Designing a helical minibinder against an HPt domain

The target is an HPt (histidine phosphotransfer) domain-containing protein from Chitinophagaceae. Its binding site is a mostly helical surface, with a hydrophobic middle and charged edges, and the binder lays two helices across it.

Target sequence: MPIQHPLIDLSYISEISGGDEGYIREVIGIFVDTMATGMLKLSDLIRNNGDFEDIHKQAHFLKSSAGIIKITGVYDSLVKIDGLAKQRTGLDEIKQSLNLIITNYNEALPFLIAGRA

Starting binder, 68 residues: MAERLARKLRELIEDLEELYERLEETSPGSAEAAWVGERVEKWASLAERAAEIWERIAEEERRRRGLQ

Modelled complex:
Amino acid sequence: MPIQHPLIDLSYISEISGGDEGYIREVIGIFVDTMATGMLKLSDLIRNNGDFEDIHKQAHFLKSSAGIIKITGVYDSLVKIDGLAKQRTGLDEIKQSLNLIITNYNEALPFLIAGRA
Amino acid sequence: MAERLARKLRELIEDLEELYERLEETSPGSAEAAWVGERVEKWASLAERAAEIWERIAEEERRRRGLQ
Repeated sequence: MPIQHPLIDLSYISEISGGDEGYIREVIGIFVDTMATGMLKLSDLIRNNGDFEDIHKQAHFLKSSAGIIKITGVYDSLVKIDGLAKQRTGLDEIKQSLNLIITNYNEALPFLIAGRA
Repeated sequence: MAERLARKLRELIEDLEELYERLEETSPGSAEAAWVGERVEKWASLAERAAEIWERIAEEERRRRGLQ
């Protein structure tokens, strides 16, 4: 059963999985499980002035996950955080990007939860 | 198509493995490292099941060609 929400785009995972709804629902479940804890850790690192290398590694993995289940603005904001943290600069812009991710992810989350296996 | 899914999953798993290595260097045996290890296993399970998806897609393509 496909999820319908303006912020959620399942066309990529549908295309590359051949439209297998059972598989897509399992991917969504593991994605939600990954993002829930992963986003909390990223937020903690950023808000508590964590090491830029830790921010970089955390954002990089979350970016890969966000490339599979696409939520508007989340992938691009993670790209920005990843790049700035790698350069060890831009903490204010990193925080702004985090806020956008949290906003859009939280808006999408109930619909992703409803669509998981 | 199946190759693109495999590549995306491999990239994610590699990113998680790199994160795991850093966590073990800086916080050996931490709860965070254990959590990352669990994510590697969960995403690897999806990658293994991707082989089943690839076989189904290939069988459907053969069937479509055979109907022509």

In the middle of the site are the target's Tyr23, Val27, Ile30, Phe31, Phe61 and Ile68. The binder's first helix runs from the target's Tyr12 and Ile16, past Ser64, to Asp54 and Lys57, while its second runs from Lys41, past Thr34, to Tyr23. Every structure and outcome here is computed, and no experiment has tested any of them. Replacements are always in the binder, and each variant is compared with the reference, the best design so far.

Variant 1. With L5M/L46F, the modelled interface deteriorates sharply. The binder's Leu5, in the first helix, had touched the target's Ile16 and Tyr23, and Leu46, in the second, had nestled among Tyr23, Glu26, Val27 and Ile30. The variant cannot be placed reliably. A rigid ring may fit poorly where Leu46 sat, but the methionine could also be responsible.

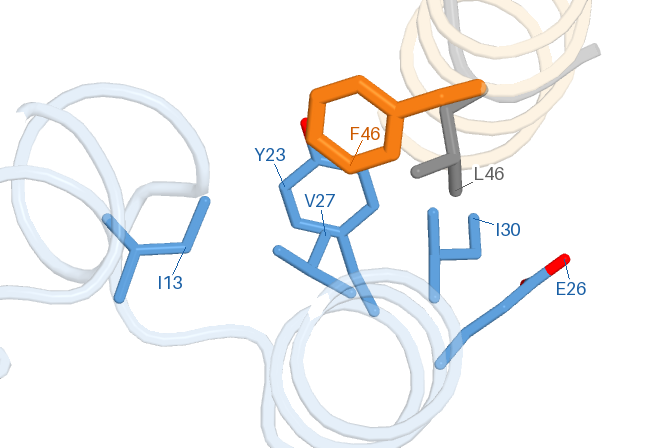
L46F beside the target's Tyr23, Glu26, Val27 and Ile30, with the old side chain gray, the new one orange and target residues blue. Each close-up shows one of several predicted models, with close polar atoms joined by dashes; a bond that most other predictions lack is treated as absent in the text.

Variant 2. K8R comes out behind in the prediction. Lys8, in the binder's first helix, had rested against the target's Tyr12. Arginine keeps the positive charge on a broader tip, yet no dependable binding arrangement emerges. The contacts do not explain why it fares poorly in this setting.

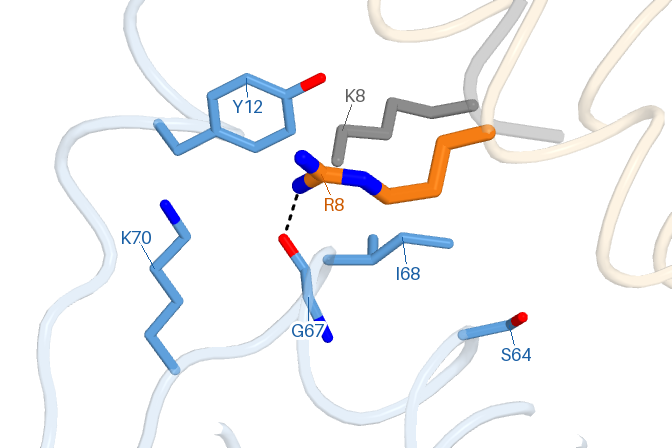
K8R with the target's Tyr12, Ser64, Gly67, Ile68 and Lys70.

Variant 3. M1N/L46K is predicted to destabilize the complex severely, and its placement is uncertain. The binder's Met1, at the start of the chain, had touched the target's Glu15. Lysine at 46 would bring a charge next to the target's nonpolar Val27 and Ile30, a plausible cost despite the nearby Glu26, though the two effects cannot be separated.

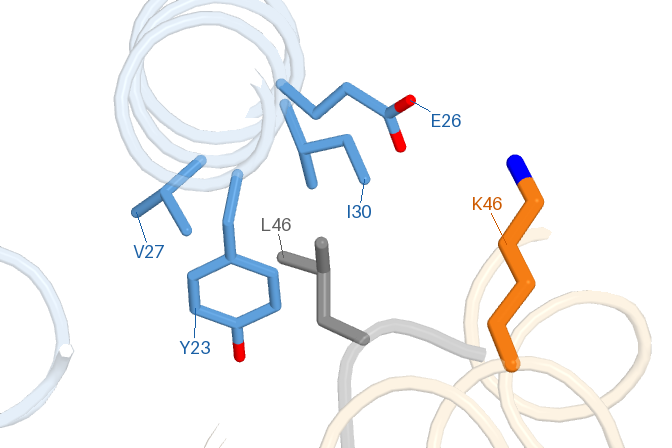
L46K, laid onto the earlier design's pose, with the target's Tyr23, Glu26, Val27 and Ile30.

Variant 4. For E11K/E18Q, predicted affinity is much lower. In the binder's first helix, Glu11 had only grazed the target's Ser64, while Glu18 formed a salt bridge with Lys57. One replacement reverses a charge and the other removes one, leaving the helix more positive. With no trustworthy model of the complex, we cannot tell which matters.

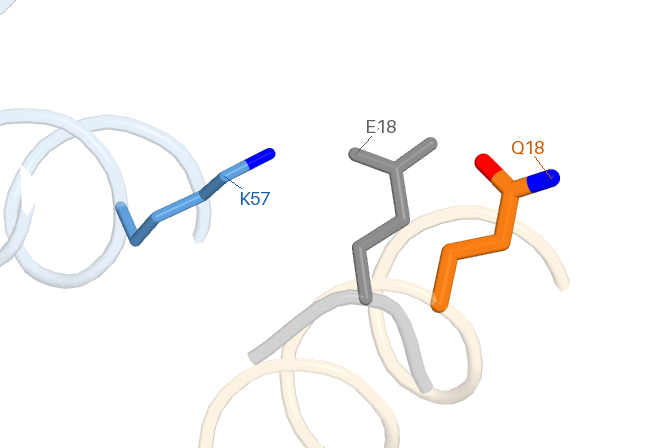
E18Q, laid onto the earlier design's pose, with the target's Lys57.

Variant 5. K42Y is computed to be strongly unfavorable. The binder's Lys42, in the second helix, had laid its hydrocarbon stem on the target's Ile30 and paired its charge with Asp33. Tyrosine has neither that flexibility nor that charge, which may be why the binder finds no clear position.

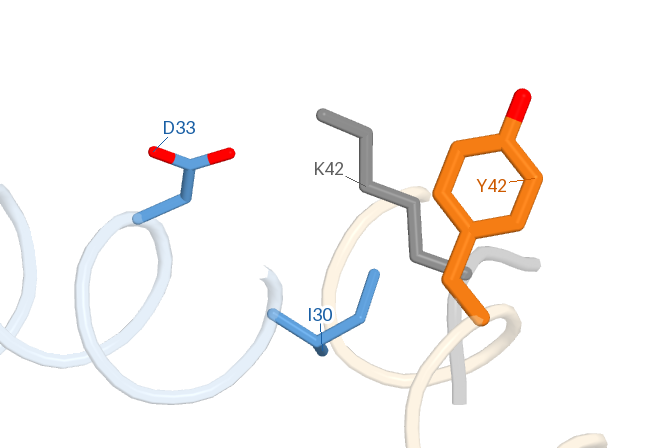
K42Y with the target's Ile30 and Asp33.

Variant 6. L46Y comes out far behind in the prediction, with no convincing docked structure. This time the binder's position 46 changes alone. Together with the phenylalanine and lysine variants, it suggests that the space between the target's Tyr23, Val27 and Ile30 suits a nonpolar side chain of moderate size.

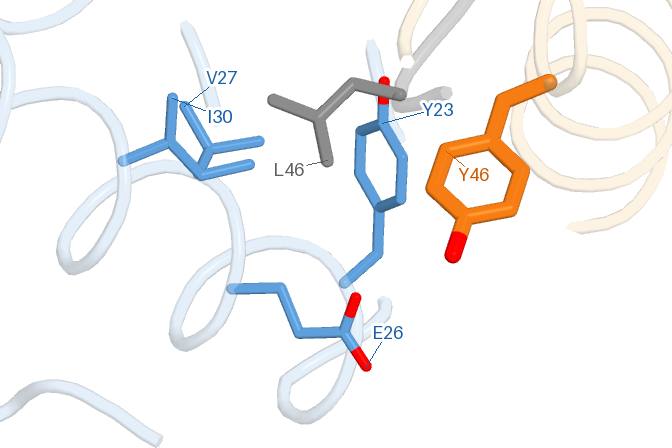
L46Y, laid onto the earlier design's pose, with the target's Tyr23, Glu26, Val27 and Ile30.

Variant 7. With D15N, the modelled interface improves. Asp15, midway along the binder's first helix, had hydrogen-bonded to the target's His60 and Ser64 and touched Phe61. Asparagine keeps the Ser64 bond and reaches Ile68 as the binder shifts. The binder's Met1 and Arg4 lose contacts, while Lys8 gains a salt bridge to the target's Glu15. A neutral amide is probably easier to bury here than a carboxylate. This becomes the reference.

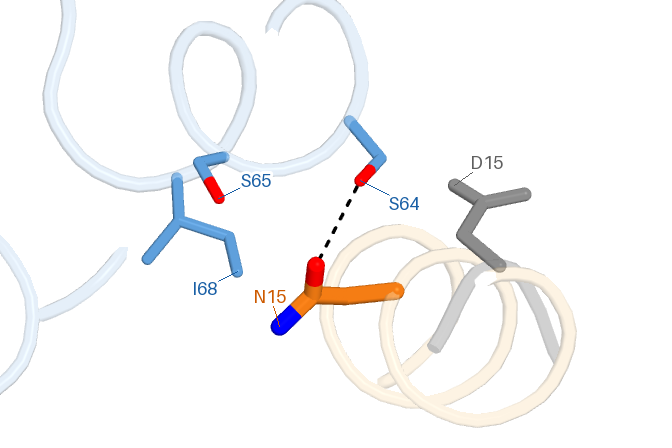
D15N, with the old binder laid onto the new pose, beside the target's Ser64, Ser65 and Ile68.

Variant 8. R39F is computed to be unfavorable. Arg39, in the binder's second helix, had hydrogen-bonded to the target's Thr34. Phenylalanine lies against Asp33, Thr34 and Thr37 but cannot form that bond, and the binder moves, breaking the salt bridge from its Lys8. This polar patch seems to prefer a hydrogen-bonding partner.

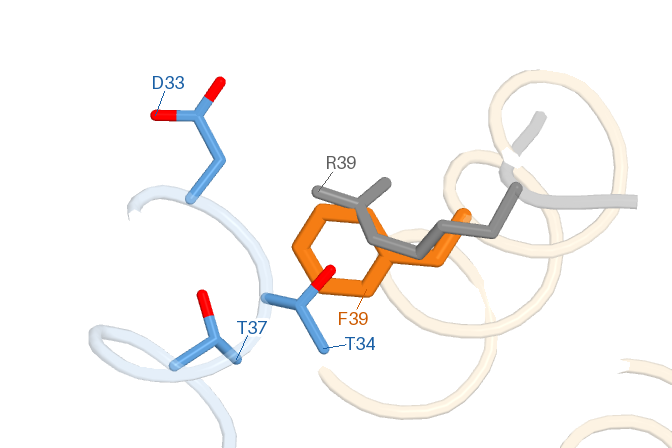
R39F with the target's Asp33, Thr34 and Thr37.

Variant 9. R22Y/R39Q comes out ahead in the prediction. Arg22, late in the binder's first helix, had hydrogen-bonded to the target's Gln58 and the Lys57 backbone, but sat near the like charge of Lys41. After a shift, tyrosine lies along Glu53, Asp54 and Lys57 and hydrogen-bonds to Asp54. Glutamine at 39 preserves the bond to Thr34. Relief of repulsion may help, though the gain belongs to the pair, and both are carried forward.

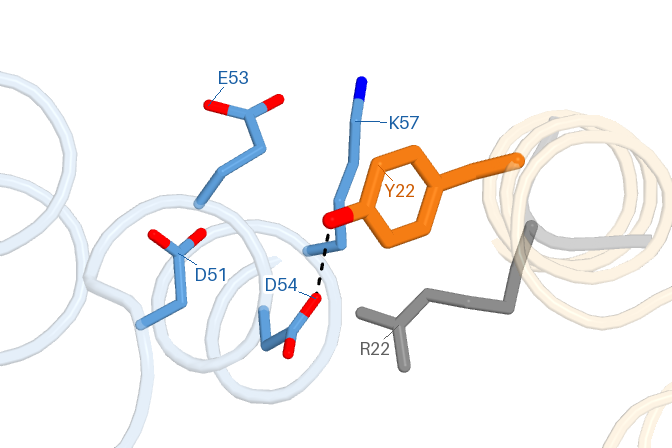
R22Y, with the old binder laid onto the new pose, beside the target's Asp51, Glu53, Asp54 and Lys57.

Variant 10. Y22F makes predicted affinity much lower. The ring stays at the binder's position 22, but the hydroxyl goes, and the model no longer settles on a reliable complex. We can infer that the hydrogen bond to the target's Asp54 matters, and that a bare ring is a poor match for these charged neighbours.

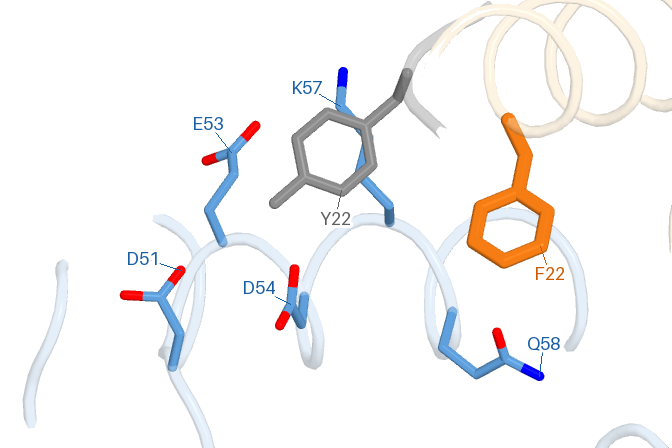
Y22F, laid onto the earlier design's pose, with the target's Asp51, Glu53, Asp54, Lys57 and Gln58.

Variant 11. Under L19D/W35L, the modelled interface deteriorates badly. The binder's Leu19 and Trp35, one from each helix, had both met the target's Phe61, with Trp35 also covering Thr34 and Thr37. The new arrangement is unresolved. Putting a charge beside Phe61 or shrinking the tryptophan could each undermine this hydrophobic cluster.

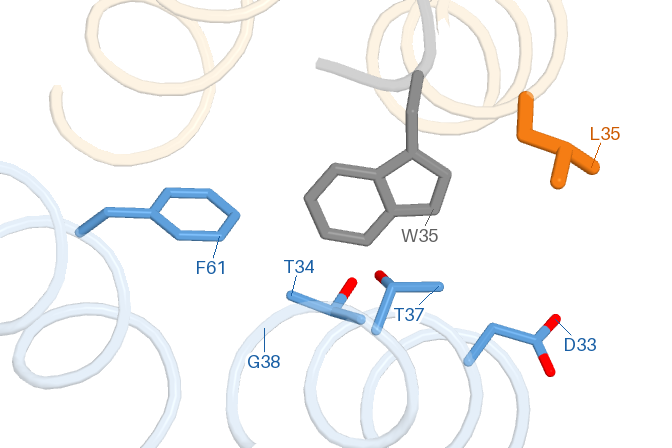
W35L with the target's Asp33, Thr34, Thr37, Gly38 and Phe61.

Variant 12. K42R leaves predicted affinity essentially unchanged. Like lysine, the binder's new arginine leans on the target's Ile30 and forms a salt bridge with Asp33. Either long, flexible, positive side chain appears to serve, where tyrosine did not. The reference keeps Lys42.

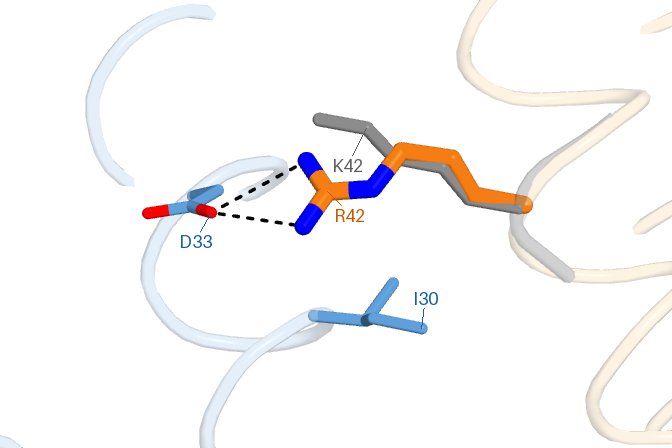
K42R with the target's Ile30 and Asp33.

Variant 13. E18A is computed to be roughly neutral. The binder loses its salt bridge to the target's Lys57, and alanine makes no lasting contact, while the binder's Arg56 picks up a bridge to Asp20. The Glu18 pairing thus looks dispensable, which casts some suspicion on E11K in variant 4. The reference stands.

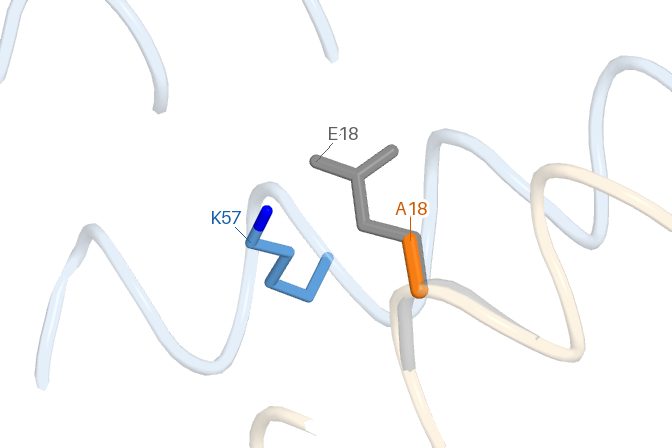
E18A with the target's Lys57.

Variant 14. A2P/L19A is predicted to destabilize the complex greatly. The binder's Ala2 had no regular partner, and proline merely brushes the target's Ile16. Alanine at 19 no longer reaches Phe61, the binder's Asn15 loses that ring too, and Tyr22 loses its bond to Asp54. A gap left by the leucine is a likely cause, although proline may contribute.

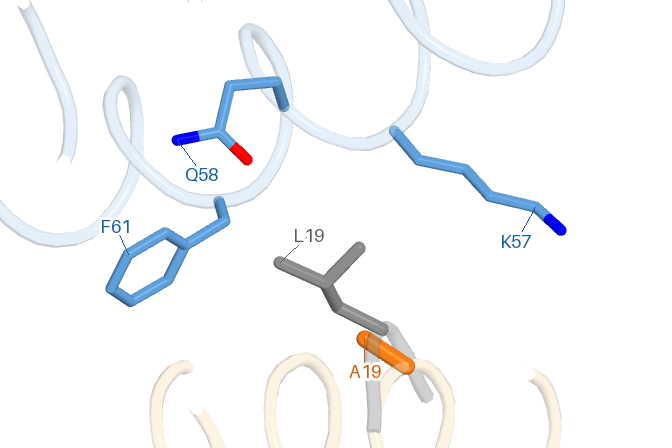
L19A with the target's Lys57, Gln58 and Phe61.

Variant 15. K8R, now on a binder carrying D15N/R22Y/R39Q, is computed to be favorable. Arginine retains lysine's contact with the target's Tyr12 and hydrogen-bonds to the Gly67 backbone, despite the positive Lys70 nearby. The backbones of the binder's Leu5, Arg8 and Leu9 gain hydrogen bonds to Tyr12, while Lys42 loses its salt bridge. This replacement came out behind in variant 2, so the intervening changes presumably position it better. It joins the reference.

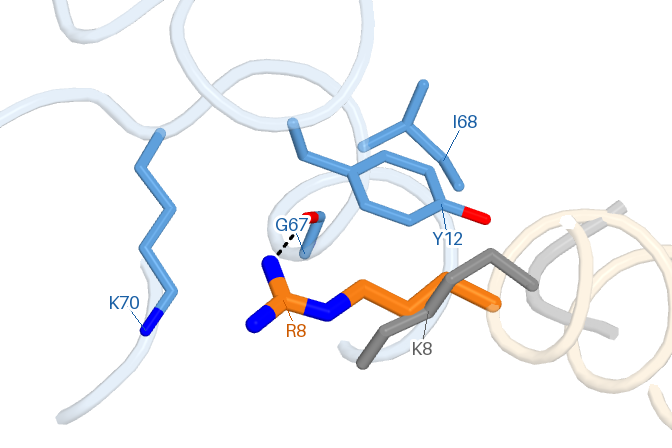
K8R with the target's Tyr12, Gly67, Ile68 and Lys70.

Variant 16. With L16F, predicted affinity is lower. The binder's Leu16 had touched the target's Phe61, and phenylalanine reaches Thr34 and Ser64 as well. Farther along the same helix, however, Leu5 and Arg8 lose their backbone bonds to Tyr12. The larger ring may gain local contact at the expense of the overall fit.

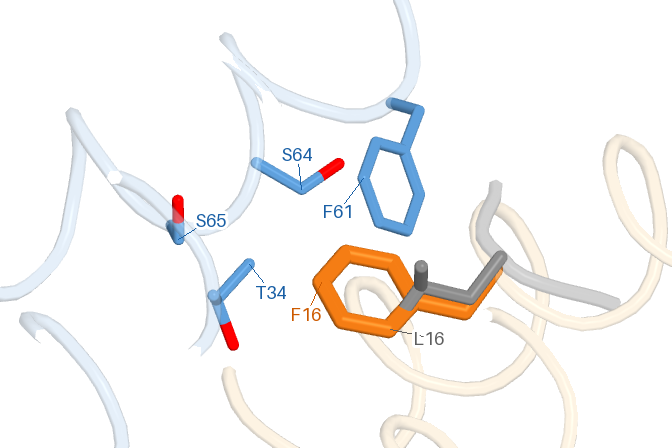
L16F with the target's Thr34, Phe61, Ser64 and Ser65.

Variant 17. Y22R comes out behind in the prediction. The binder shifts, trading tyrosine's contacts with the target's Glu53, Asp54 and Lys57 for a hydrogen bond to Gln58, with arginine again close to the positive Lys41. Since Gln39 stays in place, this comparison shows a predicted advantage for Tyr22 itself, at least in this background.

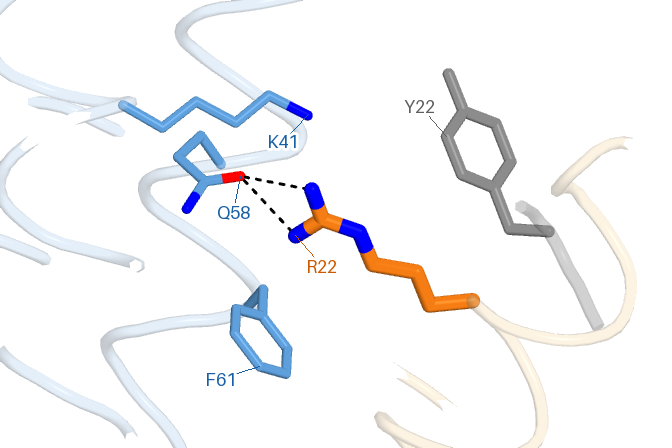
Y22R, with the old binder laid onto the new pose, beside the target's Lys41, Gln58 and Phe61.

Variant 18. L9K is computed to be highly unfavorable. Leu9, in the binder's first helix, had sat against the target's Ile16 and Ile68. Lysine holds no stable contact, the binder slides, and its Arg8 loses the bond to the target's Gly67. The two isoleucines probably offer a charged group nothing to pair with.

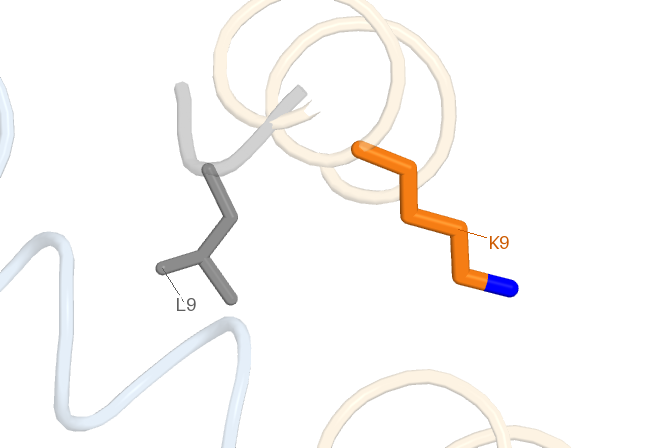
L9K, with the old binder laid onto the new pose and no target residue close enough to be drawn.

The best design overall is variant 15, carrying K8R/D15N/R22Y/R39Q. It comes out far ahead of the start in the prediction, and its interface is modelled with confidence.

Final binder: MAERLARRLRELIENLEELYEYLEETSPGSAEAAWVGEQVEKWASLAERAAEIWERIAEEERRRRGLQ

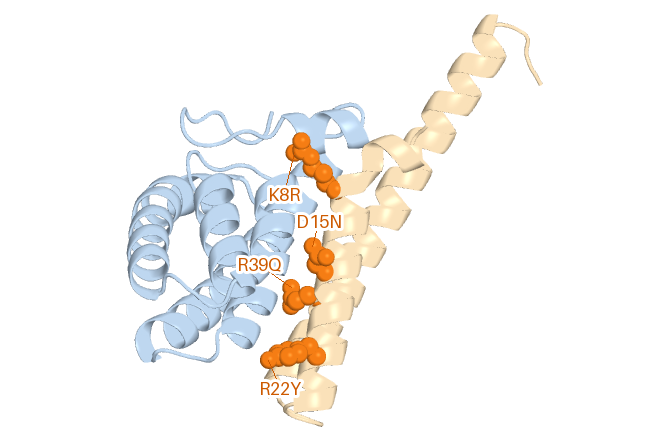
The whole final complex, with the target pale blue, the binder pale orange and side chains that differ from the start as orange spheres.

So what does this target want? The predictions favor a hydrophobic centre built largely from leucines: the binder's Leu9 against the target's Ile16 and Ile68, Leu16 and Leu19 against Phe61, and Leu46 among Tyr23, Val27 and Ile30. The binder's Trp35 covers Thr34, Thr37 and Phe61, and Trp43 spans Val27, Ile30, Phe31 and Ile68. The evidence for Leu19 and Trp35 comes from paired replacements, and for Trp43 from contacts alone.

Around that centre, the predictions favor well-placed hydrogen bonds: a neutral Asn15 for the target's Ser64, Tyr22 with its hydroxyl for Asp54, a polar side chain at 39 for Thr34 and, with those in place, Arg8 for the Gly67 backbone. Binder position 42 accepts lysine or arginine, while the salt bridge from 18 seems optional. They weigh against aromatic rings at binder positions 16, 39, 42 and 46, against phenylalanine or arginine at 22, and against charges in place of the interface leucines.